Substitutions in a nanobody against a Burkholderia DUF1488 protein

The target is a DUF1488 family protein from Burkholderia: MTKTSWEPAMSQGIEFVRKWDTTGDAVRFRVRVDGQDHDGRISHTALIFVSGQNPQTIDYGKAFSENLQKILEIVDWVIRRGAINPDGFWISERDVRRRP

The starting nanobody, numbered sequentially along its chain: QVQLVESGGGLVQAGGTLKLSCAASGSIRPIIWSAWYRQAPGKQRELVASIDSDGNTNYADSVKGRFTISKDNAENTLYLRMNSLKPEDTAVYYCKARIYSGRVIRNYWGQGTQVTVSS

Predicted structure:
Amino acid sequence: MTKTSWEPAMSQGIEFVRKWDTTGDAVRFRVRVDGQDHDGRISHTALIFVSGQNPQTIDYGKAFSENLQKILEIVDWVIRRGAINPDGFWISERDVRRRP
Amino acid sequence: QVQLVESGGGLVQAGGTLKLSCAASGSIRPIIWSAWYRQAPGKQRELVASIDSDGNTNYADSVKGRFTISKDNAENTLYLRMNSLKPEDTAVYYCKARIYSGRVIRNYWGQGTQVTVSS
């Protein structure tokens, strides 16, 4: 139970585990949140926005790796708003733009 | 390895002002989110104010308009400016930081600094 409605629910720790499958429309990756693995996807359009790279030449796997800090910040935000679950989670460009 | 050290607490009369500081020791690392908590005797620890990596802030209703959280990324330091202090603000104040390092985000806590507001 969270203590108040404005106090964010927070993990004790978030660890990037690995990424795979950078093709299609997203990069698939795994994080470990308080010892529990969660699979996520970040859309290619979100990676273009996060990285500032040219959509015509971007290497999505490399953009992911080079922007890992920012991606984990977004995962932290997804957790705080309660949007992570056992079936996985999705990060869209809209989520990146809305993140404070 | 990272240590957070609070300073700036003390005894102040009601209506007074204090500025708390929280310095992170060790290598400079990105602070993702940071906050001040407080715990009064016999009470549960409560979140007072927070600031994220983009500078967005949030405050408990009991301190809105009186307290201001801020940070200095170059000095790796978090601040809490407390105006119009009231006896009910008496508590041990703790800083907390979420720090990115080595593909991991972890929480760190300071040891606390006492603030006492006399009537």

All structures and binding changes here are computed, reflecting how a structure-predicting model judges each variant's interface, and none is measured.

Round 1 tests R98F in the nanobody's CDR3. The arginine lies against target M10, hydrogen-bonds to the backbone and side chain of S11, and forms a salt bridge with D76. The variant is far less likely to bind, by the model, which cannot place it reliably. Phenylalanine offers neither charge nor side-chain hydrogen bonds, a probable reason for the loss.

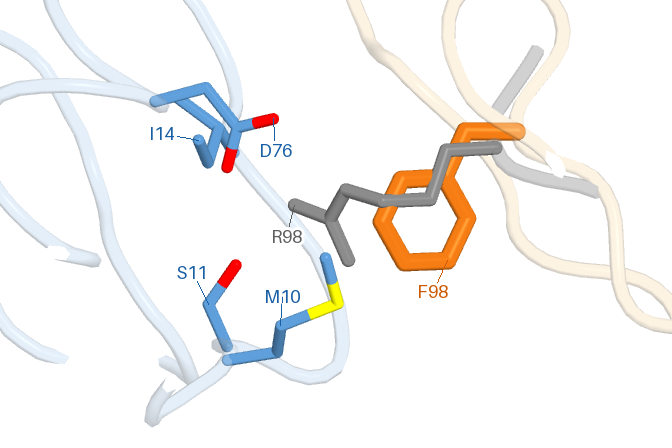
R98F laid onto the parent's pose near target M10, S11 and D76, with the old side chain gray, the new one orange and target residues blue. Each close-up shows one of several predicted models, with close polar atoms joined by dashes; only those that persist from model to model count as bonds in the text.

Round 2 makes I32L in CDR1, where isoleucine rests against E73 on a target helix. This variant comes out ahead in the prediction and becomes the parent. Leucine reaches target Q69 as well as E73, perhaps because branching farther from the backbone suits the helix surface. Nanobody N107 also gains a backbone hydrogen bond with target Q12, while S53, D54 and A60 each lose a contact.

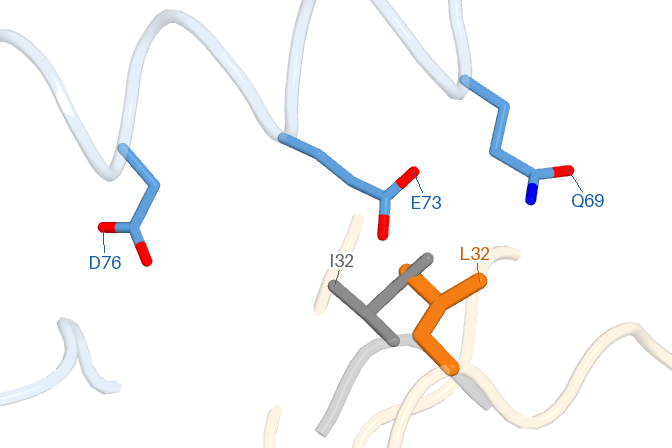
I32L beside target Q69, E73 and D76.

In round 3, I105N alters a CDR3 residue that pairs backbone to backbone with target I14 and leans on L72. The substitution is predicted to be severely damaging, and no dependable binding mode emerges. Asparagine could in principle keep the backbone bond, so the likelier problem is a polar amide in a hydrophobic spot.

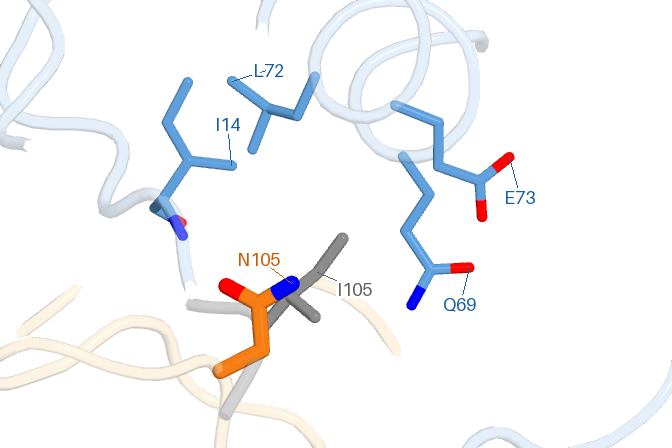
I105N with target I14, Q69, L72 and E73.

Round 4 tries R103S. This CDR3 arginine shares a backbone hydrogen bond with target F16 and also contacts F16 and L68. The variant falls far behind in the prediction. Its placement is too uncertain to show why, and the lost bulk need not be the cause.

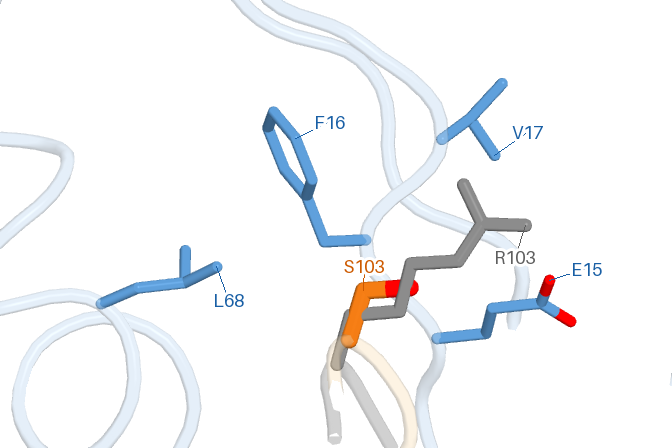
R103S near target E15, F16 and L68.

Round 5 introduces Y100V in CDR3, where tyrosine lies on target Q69 and L72. The substitution is predicted to be tolerated, without a gain, so the parent stays. Valine keeps only Q69, but nanobody L32 now meets target D76, and I105 meets I14 and D76, which may compensate.

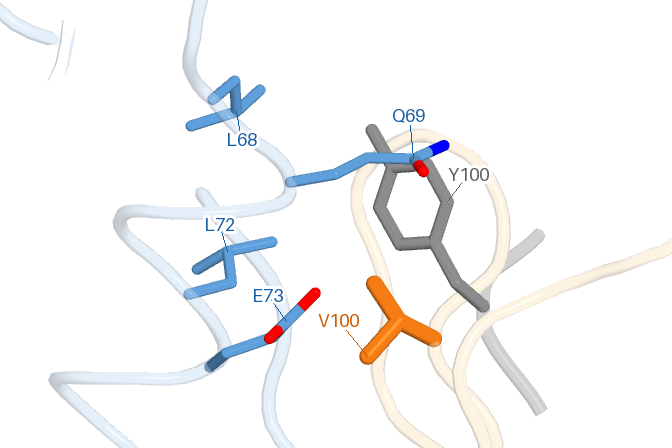
Y100V facing target L68, Q69, L72 and E73.

In round 6, N107R replaces a CDR3 asparagine that hydrogen-bonds to the backbones of target S11 and Q12. It is expected to reduce affinity sharply, and the model settles on no convincing complex. A long, charged side chain may fit poorly where a compact amide sits close to the target loop.

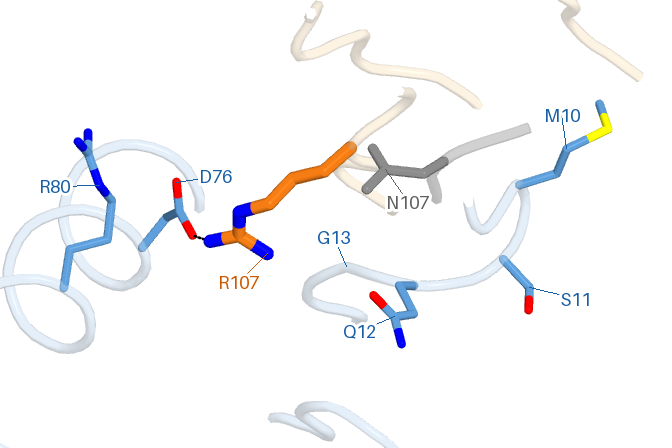
N107R with target M10, S11, Q12, D76 and R80.

Round 7 returns to the tyrosine on target Q69 and L72 with Y100I. Predicted binding is about level, and the parent is kept. Isoleucine touches both residues and E73, suggesting that an aliphatic group can stand in for the ring. Elsewhere, nanobody L32 reaches target D76, S53 and D54 engage target R99, and V104 loses target E15.

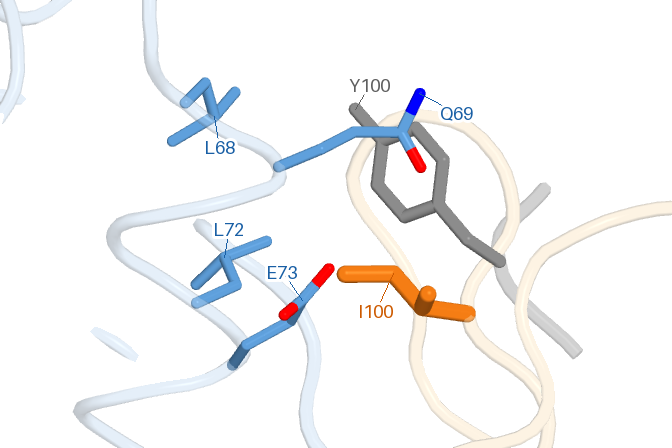
Y100I beside target Q69, L72 and E73.

Round 8 makes P30K in CDR1, at a proline that sits against target Q69. The variant is predicted to bind more tightly and is carried forward, giving the parent I32L + P30K. Lysine only grazes Q69, so contacts do not explain the gain. Removing proline's backbone constraint, or adding positive charge near an acidic stretch of helix, might contribute.

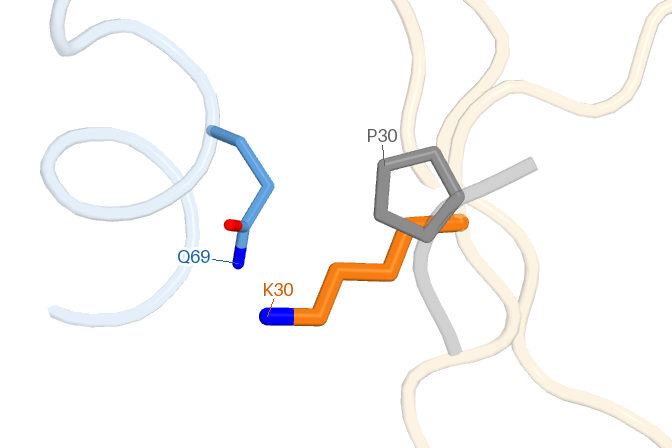
P30K next to target Q69.

Round 9 tests R98S, at the arginine that engages target M10, S11 and D76. The variant is predicted to bind much more weakly and is dropped. Serine makes no lasting contact with the target, and new contacts from nanobody R103 to target L68 and from I105 to E73 do not make up for it. With both an aromatic and a small polar replacement faring badly, the site appears to need arginine's reach and charge.

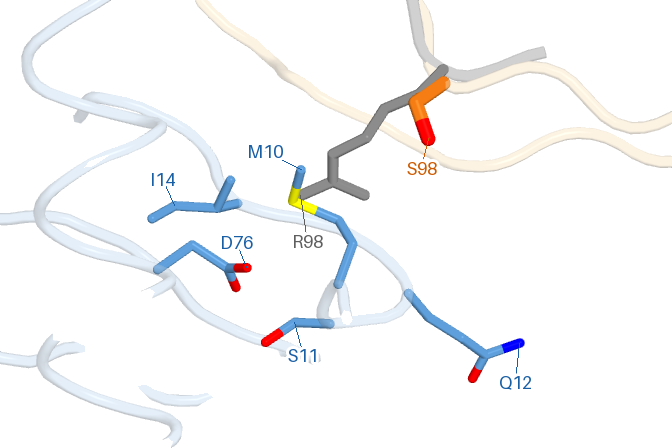
R98S with target M10, S11 and D76.

In round 10, Y100W changes a tyrosine that, in the current parent, contacts only target Q69. The substitution is expected to enhance affinity, and the parent becomes I32L + P30K + Y100W. Tryptophan spans target L68, Q69 and L72, and nanobody R103 gains a salt bridge with target E15. The broad indole ring probably covers the two leucines better than the smaller side chains do.

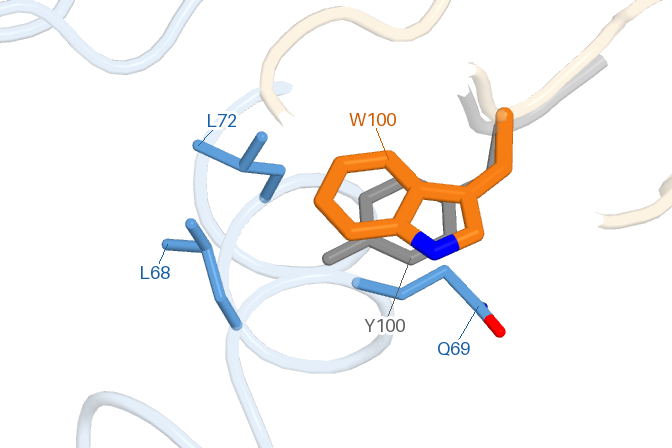
Y100W against target L68, Q69 and L72.

Round 11 tries G102T, at a CDR3 glycine that hardly reaches target L68. The prediction is essentially unchanged, and glycine stays. Threonine is just as remote, and nanobody W100 loses target L72. This position seems to have room for a small side chain but little use for one.

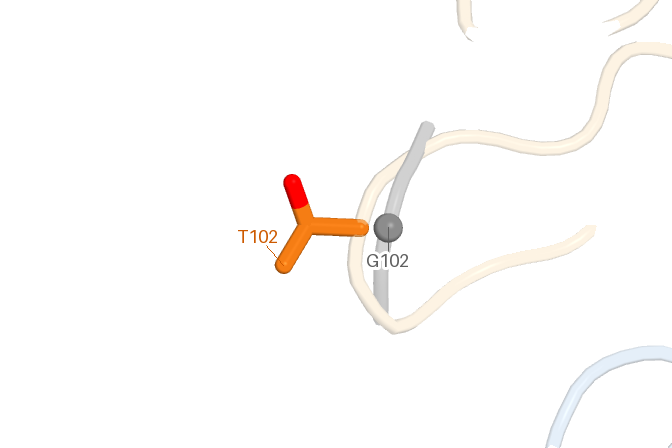
G102T, with no target residue close enough to be drawn.

Round 12 makes Y59A in CDR2, where tyrosine only brushes target W6. The substitution is predicted to be neutral and is not kept. Alanine is equally peripheral, while nanobody N107 adds a hydrogen bond to target Q12. The ring seems to contribute little to the interface.

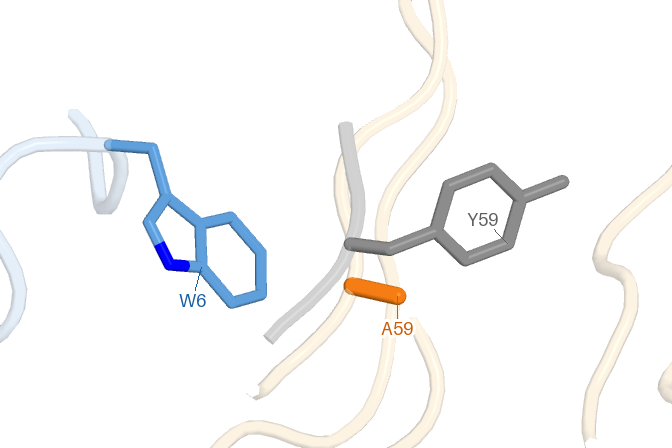
Y59A near target W6.

In round 13, N107M replaces the asparagine that bonds to the backbones of target S11 and Q12 and lies against Q12. The variant comes out behind in the prediction and is set aside. Methionine keeps the Q12 contacts and adds target M10, but loses the bond to S11. Nanobody R98 loses both of its bonds to S11 too, though it gains a salt bridge with target E73, which L32 no longer touches. Added hydrophobic contact seems a poor trade for this polar network.

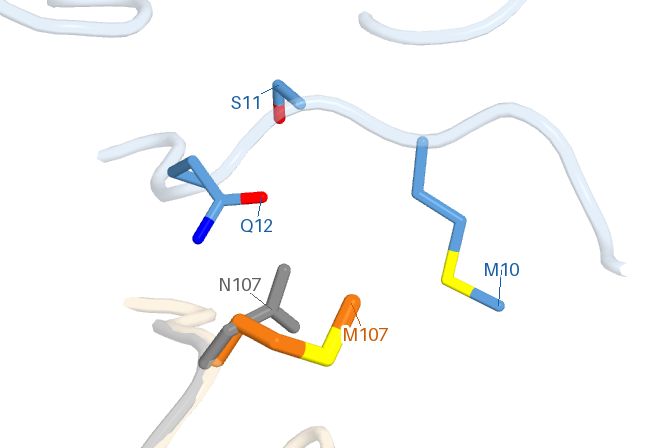
N107M with target M10, S11 and Q12.

Round 14 tests W100T, at the ring covering target L68, Q69 and L72. By the model, this variant is much less likely to bind, so tryptophan stays. Threonine only skims Q69 and E73. Nanobody R29 takes over target Q69 from L32, and K30 forms a salt bridge with E73, but position 100 no longer covers either leucine. Since similarly sized valine matched tyrosine in an earlier parent, polarity may matter as well as size.

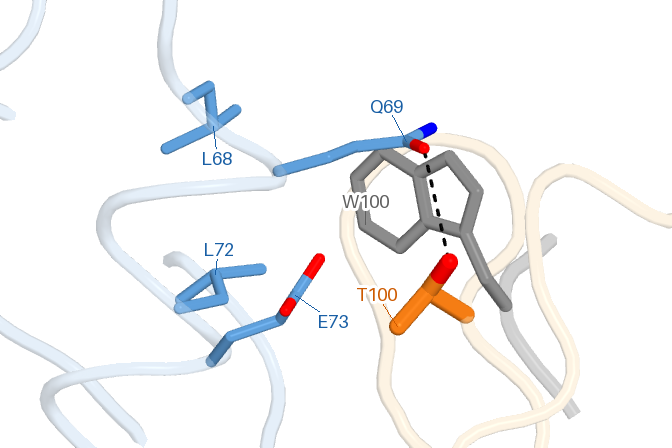
W100T facing target L68, Q69, L72 and E73.

Round 15 introduces R103G. The arginine now lies along target E15 and F16, with a salt bridge to E15 and hydrogen bonds to the F16 backbone. The substitution is predicted to be tolerated but brings no advantage, and the parent stands. Glycine keeps only the backbone pairing with F16, and nanobody W100 loses target L72. That pairing may matter more than the side chain, although serine, tested in an earlier parent, could also have made it.

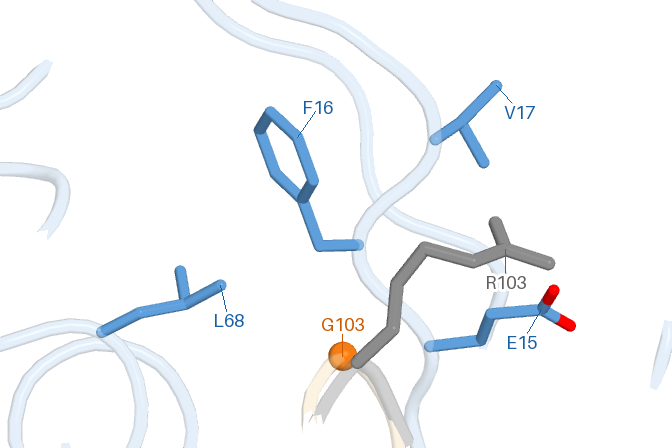
R103G near target E15, F16 and L68.

Round 16 makes Y59L, at the tyrosine on the fringe of target W6. Expected affinity hardly moves, and the parent is retained. Leucine is likewise barely in contact, which probably explains the indifference, though nanobody I105 loses target L72.

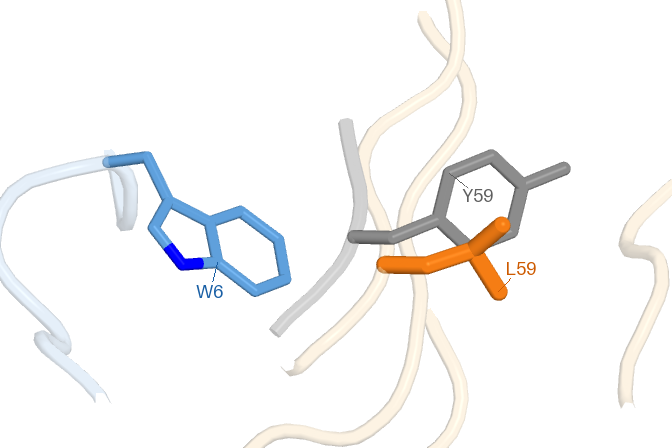
Y59L beside target W6.

In round 17, R103M again replaces the arginine that engages target E15 and F16. This variant is predicted to bind more weakly and is not adopted. Methionine keeps its backbone bond and contact with F16 but loses E15, and nanobody W100 slips off target L68 and L72. Glycine also gives up the salt bridge, so charge alone cannot be the explanation. Disturbance of the nearby tryptophan may contribute.

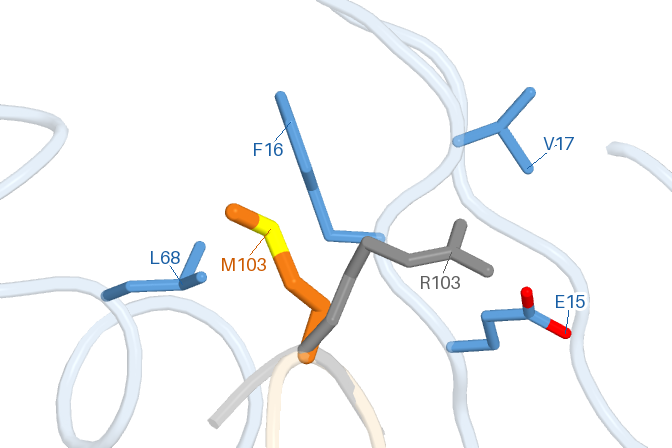
R103M with target E15, F16 and L68.

Round 18 tries S50T in CDR2, where serine scarcely meets target W6. The variant draws level in the prediction, leaving the parent in place. The extra methyl group apparently comes no closer to a useful contact, and a new hydrogen bond from nanobody R103 to the backbone of target V17 brings no evident benefit.

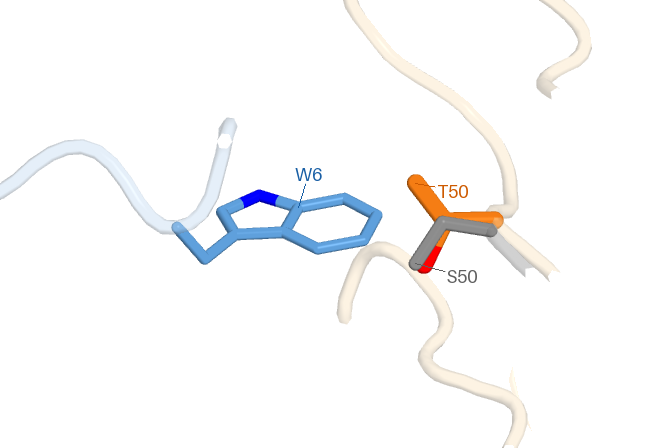
S50T near target W6.

Round 19 tests Y59W, at the tyrosine bordering target W6. Predicted binding is much the same, so the substitution is left out. Even tryptophan barely reaches W6, while nanobody Q44 gains a hydrogen bond to the backbone of target M1. Small, aliphatic and aromatic side chains all seem interchangeable here.

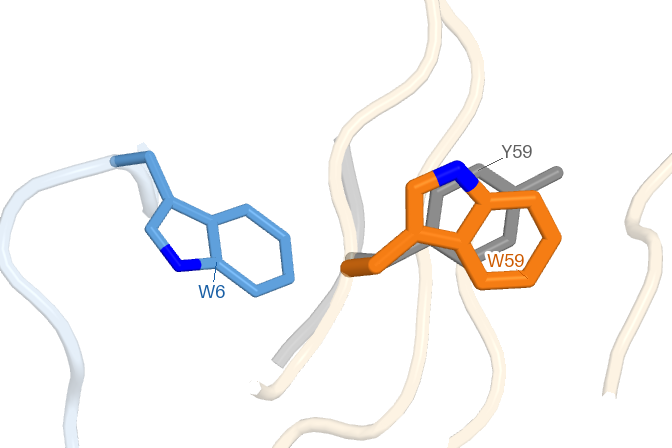
Y59W next to target W6.

The best design overall is I32L + P30K + Y100W, which comes out far ahead of the starting nanobody in the prediction and has a confidently modelled interface: QVQLVESGGGLVQAGGTLKLSCAASGSIRKILWSAWYRQAPGKQRELVASIDSDGNTNYADSVKGRFTISKDNAENTLYLRMNSLKPEDTAVYYCKARIWSGRVIRNYWGQGTQVTVSS

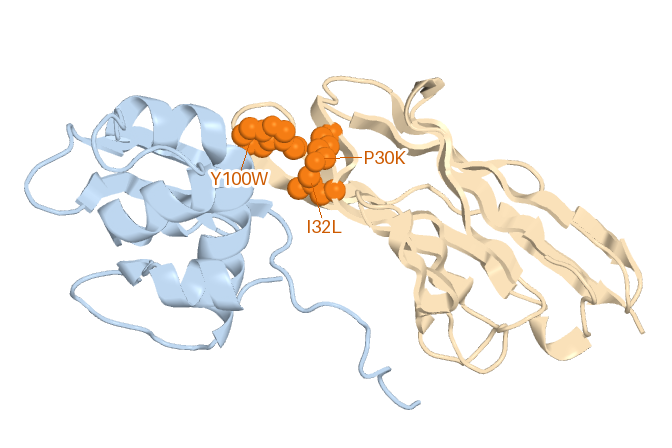
The whole final complex, with the target pale blue, the nanobody pale orange and the side chains that differ from the start as orange spheres.

The predictions favor a binder whose CDR3 joins the target's S11 to F16 stretch to its L68 to D76 helix. They favor arginine at nanobody position 98, linking target S11 and D76, and a compact polar asparagine at 107 beside S11 and Q12. Hydrophobic side chains suit the target's exposed nonpolar residues, with isoleucine at 105 against I14 and L72 and tryptophan at 100 across L68, Q69 and L72. Position 103 pairs with the backbone of target F16, and arginine or glycine serves there.

In CDR1, the model prefers leucine at 32, against target Q69 and E73, and lysine over proline at 30. Nanobody W33, Y37, Q44, L47 and N58 contact the target's N-terminal segment, but their importance is untested, while the substitutions tried at 50, 59 and 102 make little predicted difference. The predictions argue against removing the charge at 98, placing small polar residues at 100 or 105, putting long side chains at 107, and using serine or methionine at 103.